# Shaping a nanobody against the helical surface of KhpA

A lone tyrosine is the only aromatic residue in a largely aliphatic, helical patch of our target, the RNA-binding protein KhpA from Actinomycetota. All structures and binding effects described here are computed, and none is measured.

Target sequence: MSEAPPGTLDDDREGAPEDDDLDDDLGNRIPGAAATAVLEYLVKALVDDPDAVELDVDEDRRGLRMQVRVGPGDMGRVIGRRGRLANAIRTVVRAAAVDDGVAVDVDFVD

Starting nanobody: EVQLVESGGGVVQPGGSLRLSCVASRIDDSLELMAWYRQTPGNQRDWLATIVSGGAAAYADSVKGRFTVSRDNAKNTVYLQMNSLRPEDTALYYCRDFVSPYWGQGTLVTVSS

Structure prediction before any mutation:
Amino acid sequence: MSEAPPGTLDDDREGAPEDDDLDDDLGNRIPGAAATAVLEYLVKALVDDPDAVELDVDEDRRGLRMQVRVGPGDMGRVIGRRGRLANAIRTVVRAAAVDDGVAVDVDFVD
Amino acid sequence: EVQLVESGGGVVQPGGSLRLSCVASRIDDSLELMAWYRQTPGNQRDWLATIVSGGAAAYADSVKGRFTVSRDNAKNTVYLQMNSLRPEDTALYYCRDFVSPYWGQGTLVTVSS
């Protein structure tokens, strides 16, 4: 009497998603939501024109790629002297992303 | 160069509250982005919360809902209100101006029954 170890009745859900990256982490279907919210919130709070802020986020198997655009005259407010504020923002966003279990790369683009 | 002095740490029972203060002086640059970190012995400093000069704040998931960062720009002071404290919150707490390369001495919080 061998043990029957097929216990794979519900190893995957079928029939819903087409994308092959549906392996969920534990209870967080949208990894990076916290990191995205932190990035958007901080940038909008630092600039003179929050409505001009645009955030483009691409997710792949390596993590999130985030591109931030700001209105005219606002890039200096986000980058800071010698880029120090931009680096600080990257550090905070990465810290938020650790809680989400995802790597992030943040670019400030003109 | 900016100097940051943390205070308000102490011993508190689980479930208790403390309010930490961080006073900035010798301000050479704007205090646009300020943060709180903590460190347990033998570990790296962990980010807890960040606040911008306008008052908007972001939190690490581990403290969200229990800790609140605020600031009083007239006093160049940043606060960390810590509620529902747990033994794992025992640490040395630091405030940081992200432009500054230096850390202060920190203030010790001990949560113990």

Numbering runs sequentially along each chain, without an antibody scheme, and residues belong to the binder unless marked as the target's. Each variant is built from and compared with the working design, the best one so far.

## 1. Glycine in place of Val99

Should glycine be adopted in place of Val99 in CDR3, the target is predicted to be held more tightly. The starting nanobody cannot be placed reliably on KhpA, whereas here Gly99 makes a backbone hydrogen bond to target Arg84. Such a bond needs no particular side chain, so it does not fully explain the gain. This variant becomes the working design.

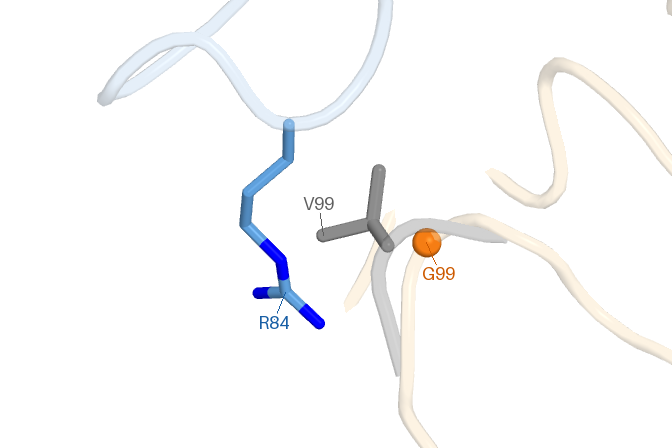
Glycine (new, orange) in place of Val99 (old, gray), beside target Arg84 (blue). The close-ups each come from a single predicted structure, whose polar contacts are dashed; some don't hold up in repeat predictions, and the text doesn't count them.

## 2. Lysine in place of Arg96

With lysine in place of Arg96 in CDR3, predicted binding appears essentially unaffected. The arginine only grazes target Thr91, and lysine keeps the positive charge without any lasting contact, so little seems to be at stake. The working design keeps Arg96.

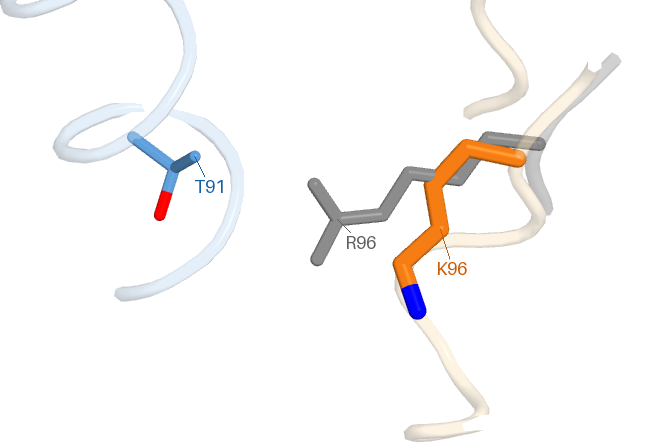
Lysine in place of Arg96, with target Thr91.

## 3. Leucine in place of Tyr59, aspartate in place of Ser100

The variant with leucine in place of Tyr59 in CDR2 and aspartate in place of Ser100 in CDR3 is predicted to be a weaker binder than the working design. Tyr59 has no regular partner and Ser100 only brushes target Arg84, yet the variant has no dependable pose. An acid near an arginine might look attractive, and the contacts do not explain the loss.

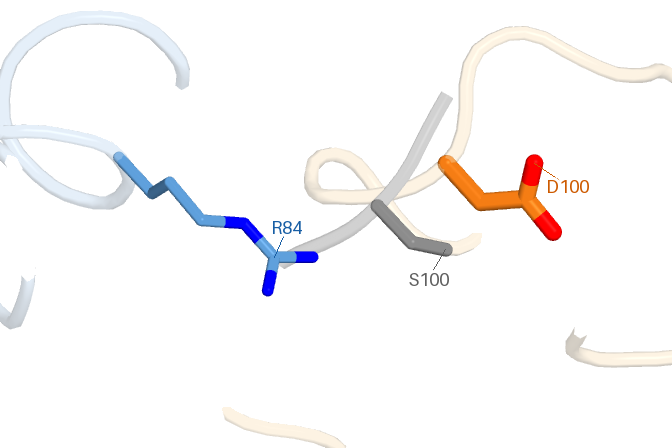
Aspartate in place of Ser100, with target Arg84.

## 4. Tryptophan in place of Phe98, phenylalanine in place of Ser100

If CDR3 takes tryptophan in place of Phe98 and phenylalanine in place of Ser100, binding is expected to be badly compromised. Phe98 rests against target Ala88, Thr91 and Val92, with Ser100 at the edge of target Arg84. The variant no longer settles on the target, perhaps because the two larger side chains crowd this helix.

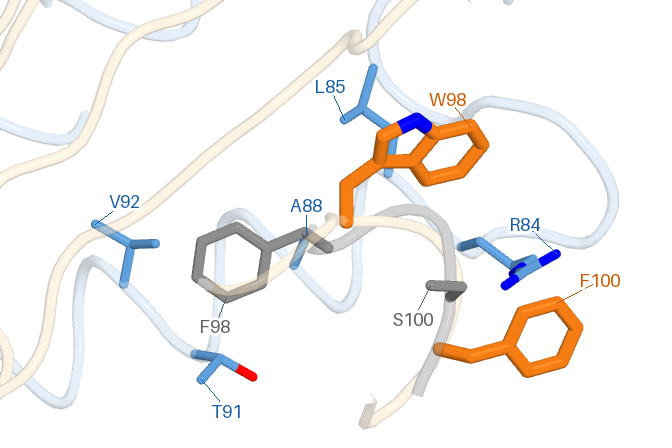
Tryptophan in place of Phe98 and phenylalanine in place of Ser100, overlaid on the earlier pose with target Arg84, Ala88, Thr91 and Val92.

## 5. Histidine in place of Tyr59, glutamate in place of Gly99

Should histidine stand in place of Tyr59 and glutamate in place of Gly99, the target is predicted to be held about equally tightly. The pose shifts, and His59 just reaches target Gly7, where tyrosine has no partner. Glu99 keeps the backbone hydrogen bond to target Arg84 and also lies against that residue. Position 99 can apparently house a side chain, but neither change is carried forward.

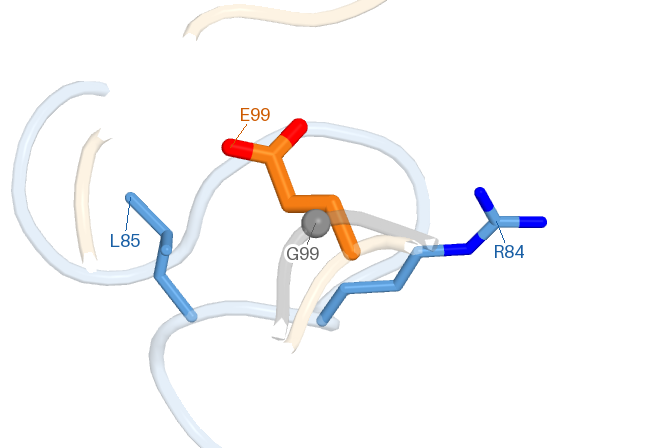
Glutamate in place of Gly99, with the old binder overlaid on the new pose beside target Arg84 and Leu85.

## 6. Isoleucine in place of Leu33 and Tyr59

With isoleucine in place of both Leu33 in CDR1 and Tyr59 in CDR2, predicted binding appears greatly diminished. Leu33 nestles against target Leu85 and Ala88, while Tyr59 makes no stable contact. The variant loses its defined placement. Isoleucine branches closer to the backbone than leucine and may fit that spot poorly, although the two changes cannot be separated.

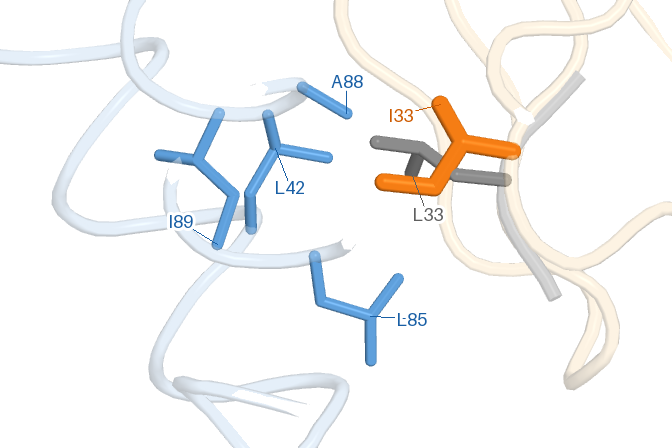
Isoleucine in place of Leu33, with target Leu42, Leu85, Ala88 and Ile89.

## 7. Threonine in place of Tyr59, lysine in place of Gly99

The variant with threonine in place of Tyr59 and lysine in place of Gly99 is modelled as a much weaker binder. The pose in which Gly99 bonds to target Arg84 gives way to an uncertain one. Repulsion between lysine and that arginine is plausible, but the change at 59 may contribute.

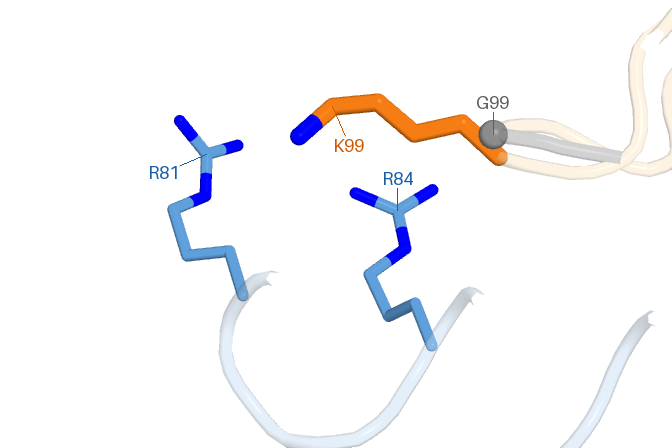
Lysine in place of Gly99, overlaid on the earlier pose with target Arg81 and Arg84.

## 8. Tryptophan in place of Ala58, arginine in place of Ser100

If tryptophan goes in place of Ala58 in CDR2 and arginine in place of Ser100, binding is expected to suffer severely. Ala58 sits against target Val38 and Ser100 near target Arg84, and no convincing arrangement survives their replacement. The indole may be too large for a methyl group's space, the new charge may be repelled, or both.

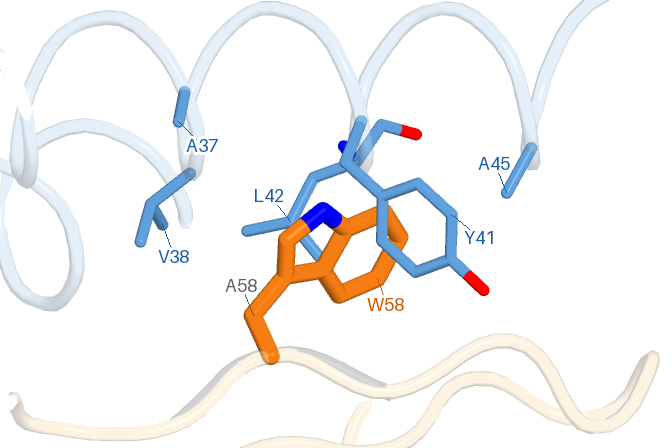
Tryptophan in place of Ala58, overlaid on the earlier pose with target Val38, Tyr41 and Leu42.

## 9. Valine in place of Ala58 and Phe98

Should valine be adopted in place of both Ala58 and Phe98, the target is predicted to be held far more tightly. Val58 keeps alanine's contact with target Val38 and adds target Tyr41. Val98 covers target Ala88, Thr91 and Val92 just as the larger ring does, and Leu33 now also reaches target Ile89. Modest growth at one position and trimming at the other may let the hydrophobic surfaces meet more closely, though neither change can be credited alone. Both enter the working design.

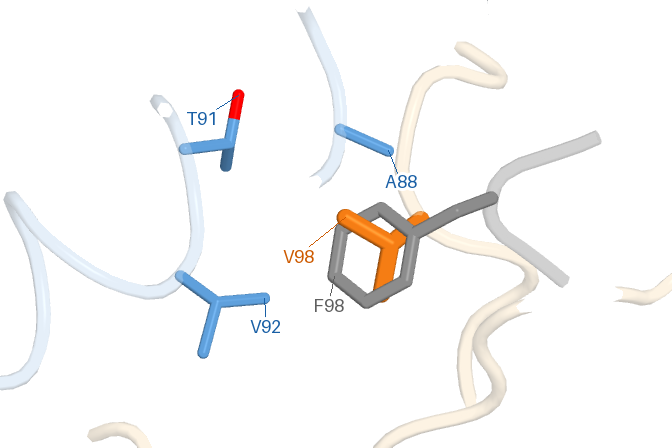
Valine in place of Phe98, with target Ala88, Thr91 and Val92.

## 10. Leucine in place of Ala56, isoleucine in place of Ala57

With leucine in place of Ala56 and isoleucine in place of Ala57 in CDR2, computed binding appears sharply diminished. Ala56 lies against target Tyr41 and Ala57 skims it, whereas the bulkier pair finds no reliable seat. There may be little room for larger side chains beside this ring.

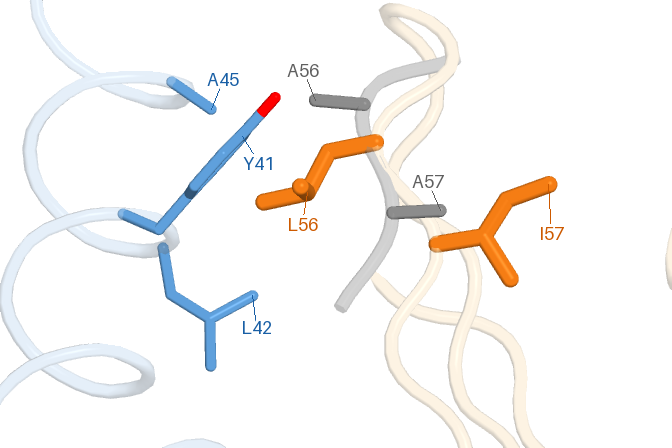
Leucine in place of Ala56 and isoleucine in place of Ala57, with target Tyr41, Leu42 and Ala45.

## 11. Leucine in place of Ala57, glycine in place of Asp97

The variant with leucine in place of Ala57 and glycine in place of Asp97 in CDR3 is predicted to be a far weaker binder. The old residues only graze target Tyr41 and Arg84, respectively, so lost contacts hardly explain why the pose becomes uncertain. Added bulk in CDR2 or a looser CDR3 could be responsible.

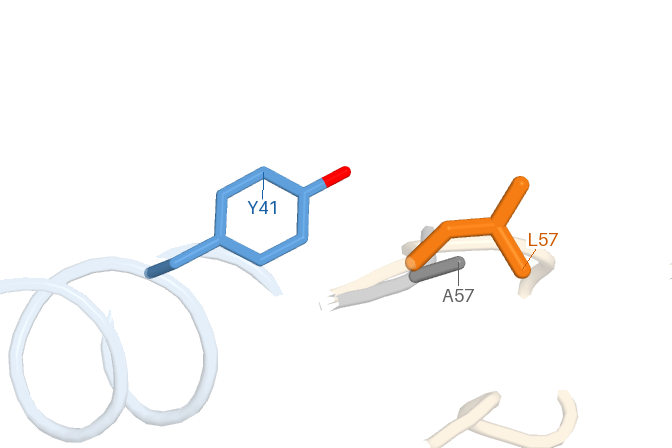
Leucine in place of Ala57, with target Tyr41.

## 12. Lysine in place of Ala57, proline in place of Ser100

If lysine is put in place of Ala57 and proline in place of Ser100, binding is expected to be heavily compromised. Light contacts with target Tyr41 and Arg84 give way to an unresolved placement. Lysine brings length and charge, and proline restricts the backbone, so either might disturb its loop.

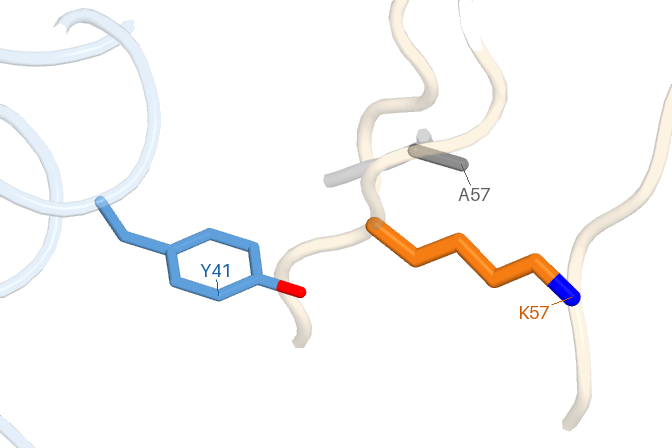
Lysine in place of Ala57, with target Tyr41.

## 13. Glutamine in place of Val58

Should glutamine stand in place of Val58, the target is predicted to be held far more weakly. Both side chains meet target Val38 and Tyr41, so the partners alone do not explain the drop. This single change suggests that a flexible, polar amide suits that hydrophobic surface much less well than compact valine, which stays.

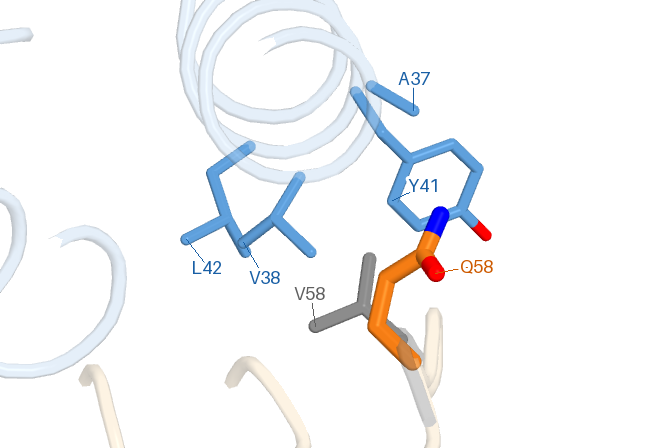
Glutamine in place of Val58, with target Ala37, Val38, Tyr41 and Leu42.

## 14. Asparagine in place of Gly54

With asparagine in place of Gly54 in CDR2, predicted binding appears enhanced. Glycine has no lasting contact, whereas Asn54 forms a hydrogen bond to the backbone of target Ala45. Ala57 also gains a backbone hydrogen bond to target Tyr41. Here an amide has a polar partner and probably helps anchor the loop. Asn54 joins the working design.

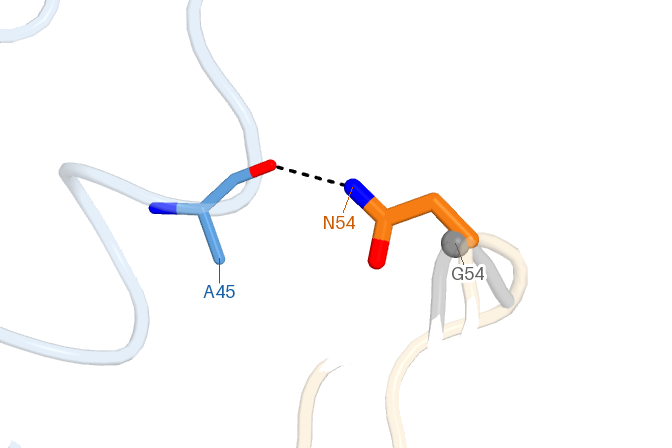
Asparagine in place of Gly54, with target Ala45.

## 15. Tyrosine in place of Leu33, phenylalanine in place of Arg96

The variant with tyrosine in place of Leu33 and phenylalanine in place of Arg96 is computed to be a much weaker binder. Leu33 fits against target Leu85, Ala88 and Ile89, and Arg96 lightly touches target Thr91. With the two rings, no trustworthy pose remains. Crowding at 33 is a reasonable guess, but the change at 96 may also matter.

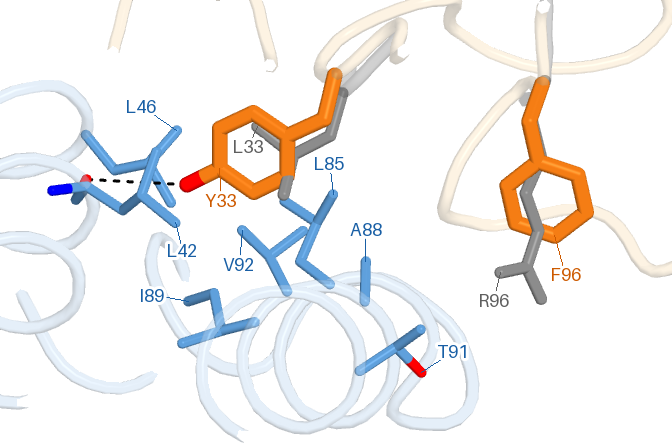
Tyrosine in place of Leu33 and phenylalanine in place of Arg96, with target Leu85, Ala88, Ile89 and Thr91.

## 16. Leucine in place of Ser53, valine in place of Gly99

If leucine goes in place of Ser53 in CDR2 and valine in place of Gly99, binding is expected to improve. Neither residue at 53 engages the target consistently. Gly99 by now only brushes target Arg84 and Ala88, whereas valine, the starting residue, rests against the arginine. The salt bridge from Asp29 to target Arg84 and the hydrogen bond from Ala57 to target Tyr41 both disappear. Better packing in the remodelled interface may outweigh those losses, or Leu53 may help indirectly. Both changes are kept.

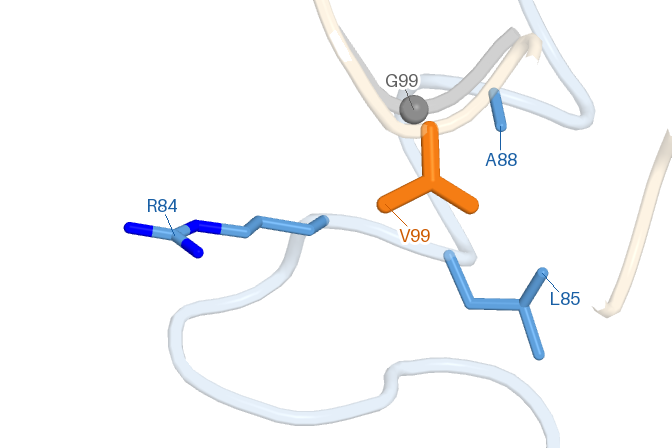
Valine in place of Gly99, with target Arg84, Leu85 and Ala88.

## 17. Proline in place of Ala57

Should proline be adopted in place of Ala57, the target is predicted to be held more weakly. Either residue only skims target Tyr41. Ala56 gains a backbone hydrogen bond to that tyrosine, but Asn54 loses its bond to target Ala45, which suggests that proline reshapes the loop at a net cost. Ala57 stays.

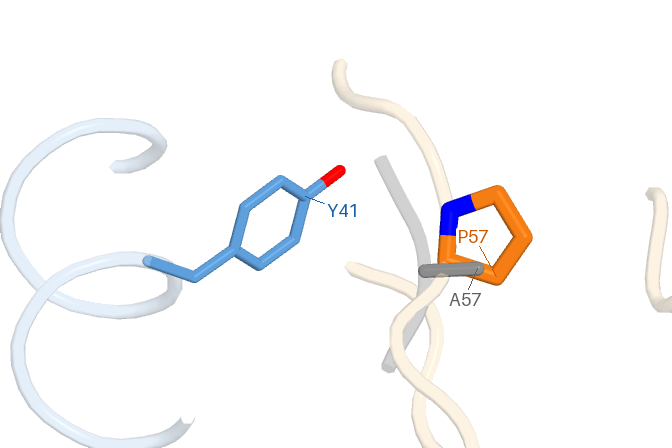
Proline in place of Ala57, with target Tyr41.

## The resulting design

Variant 16 is the best overall, with a confidently modelled interface and far better predicted binding than the start. It carries leucine in place of Ser53, asparagine in place of Gly54, and valine in place of both Ala58 and Phe98. Position 99 is back to its original valine.

Final sequence: EVQLVESGGGVVQPGGSLRLSCVASRIDDSLELMAWYRQTPGNQRDWLATIVLNGAAVYADSVKGRFTVSRDNAKNTVYLQMNSLRPEDTALYYCRDVVSPYWGQGTLVTVSS

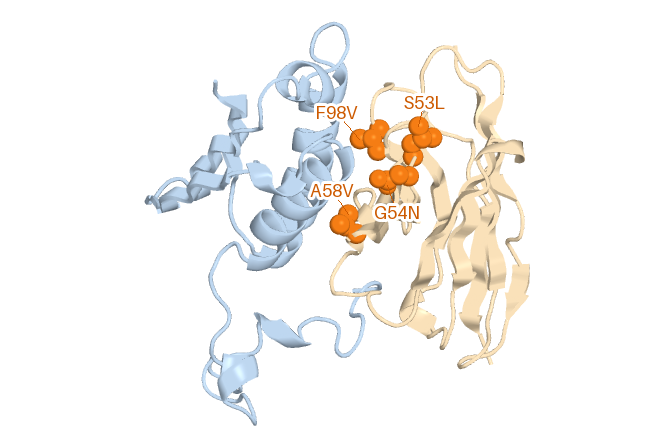
The whole final complex, with the target pale blue, the binder pale orange and the side chains that differ from the start as orange spheres.

## What KhpA wants from a binder

The predictions favor compact hydrophobic side chains against the target's helices. Val58 covers target Val38, Tyr41 and Leu42, with little Ala56 also against the tyrosine. Leu33 meets target Leu85, Ala88 and Ile89, while Val98 meets target Ala88, Thr91 and Val92. Asn54 supplies an amide for the backbone of target Ala45. The preference at 99, facing target Arg84, seems to depend on context: glycine is favored at first, and valine later alongside Leu53.

Unchanged residues complete the interface, though their preferences are untested. Glu32 lies against target Leu46 and Leu85, Thr50 against target Val92, and framework Trp47 against target Val92, Ala95 and Ala96. Asp61 sits near the like charge of target Asp99, a possible liability.

The predictions most directly disfavor glutamine at 58 and proline at 57. Paired changes also argue, less certainly, against added bulk at 56 and 57, tryptophan at 58 or 98, positive charge near target Arg84, and replacing Leu33 or Ser100.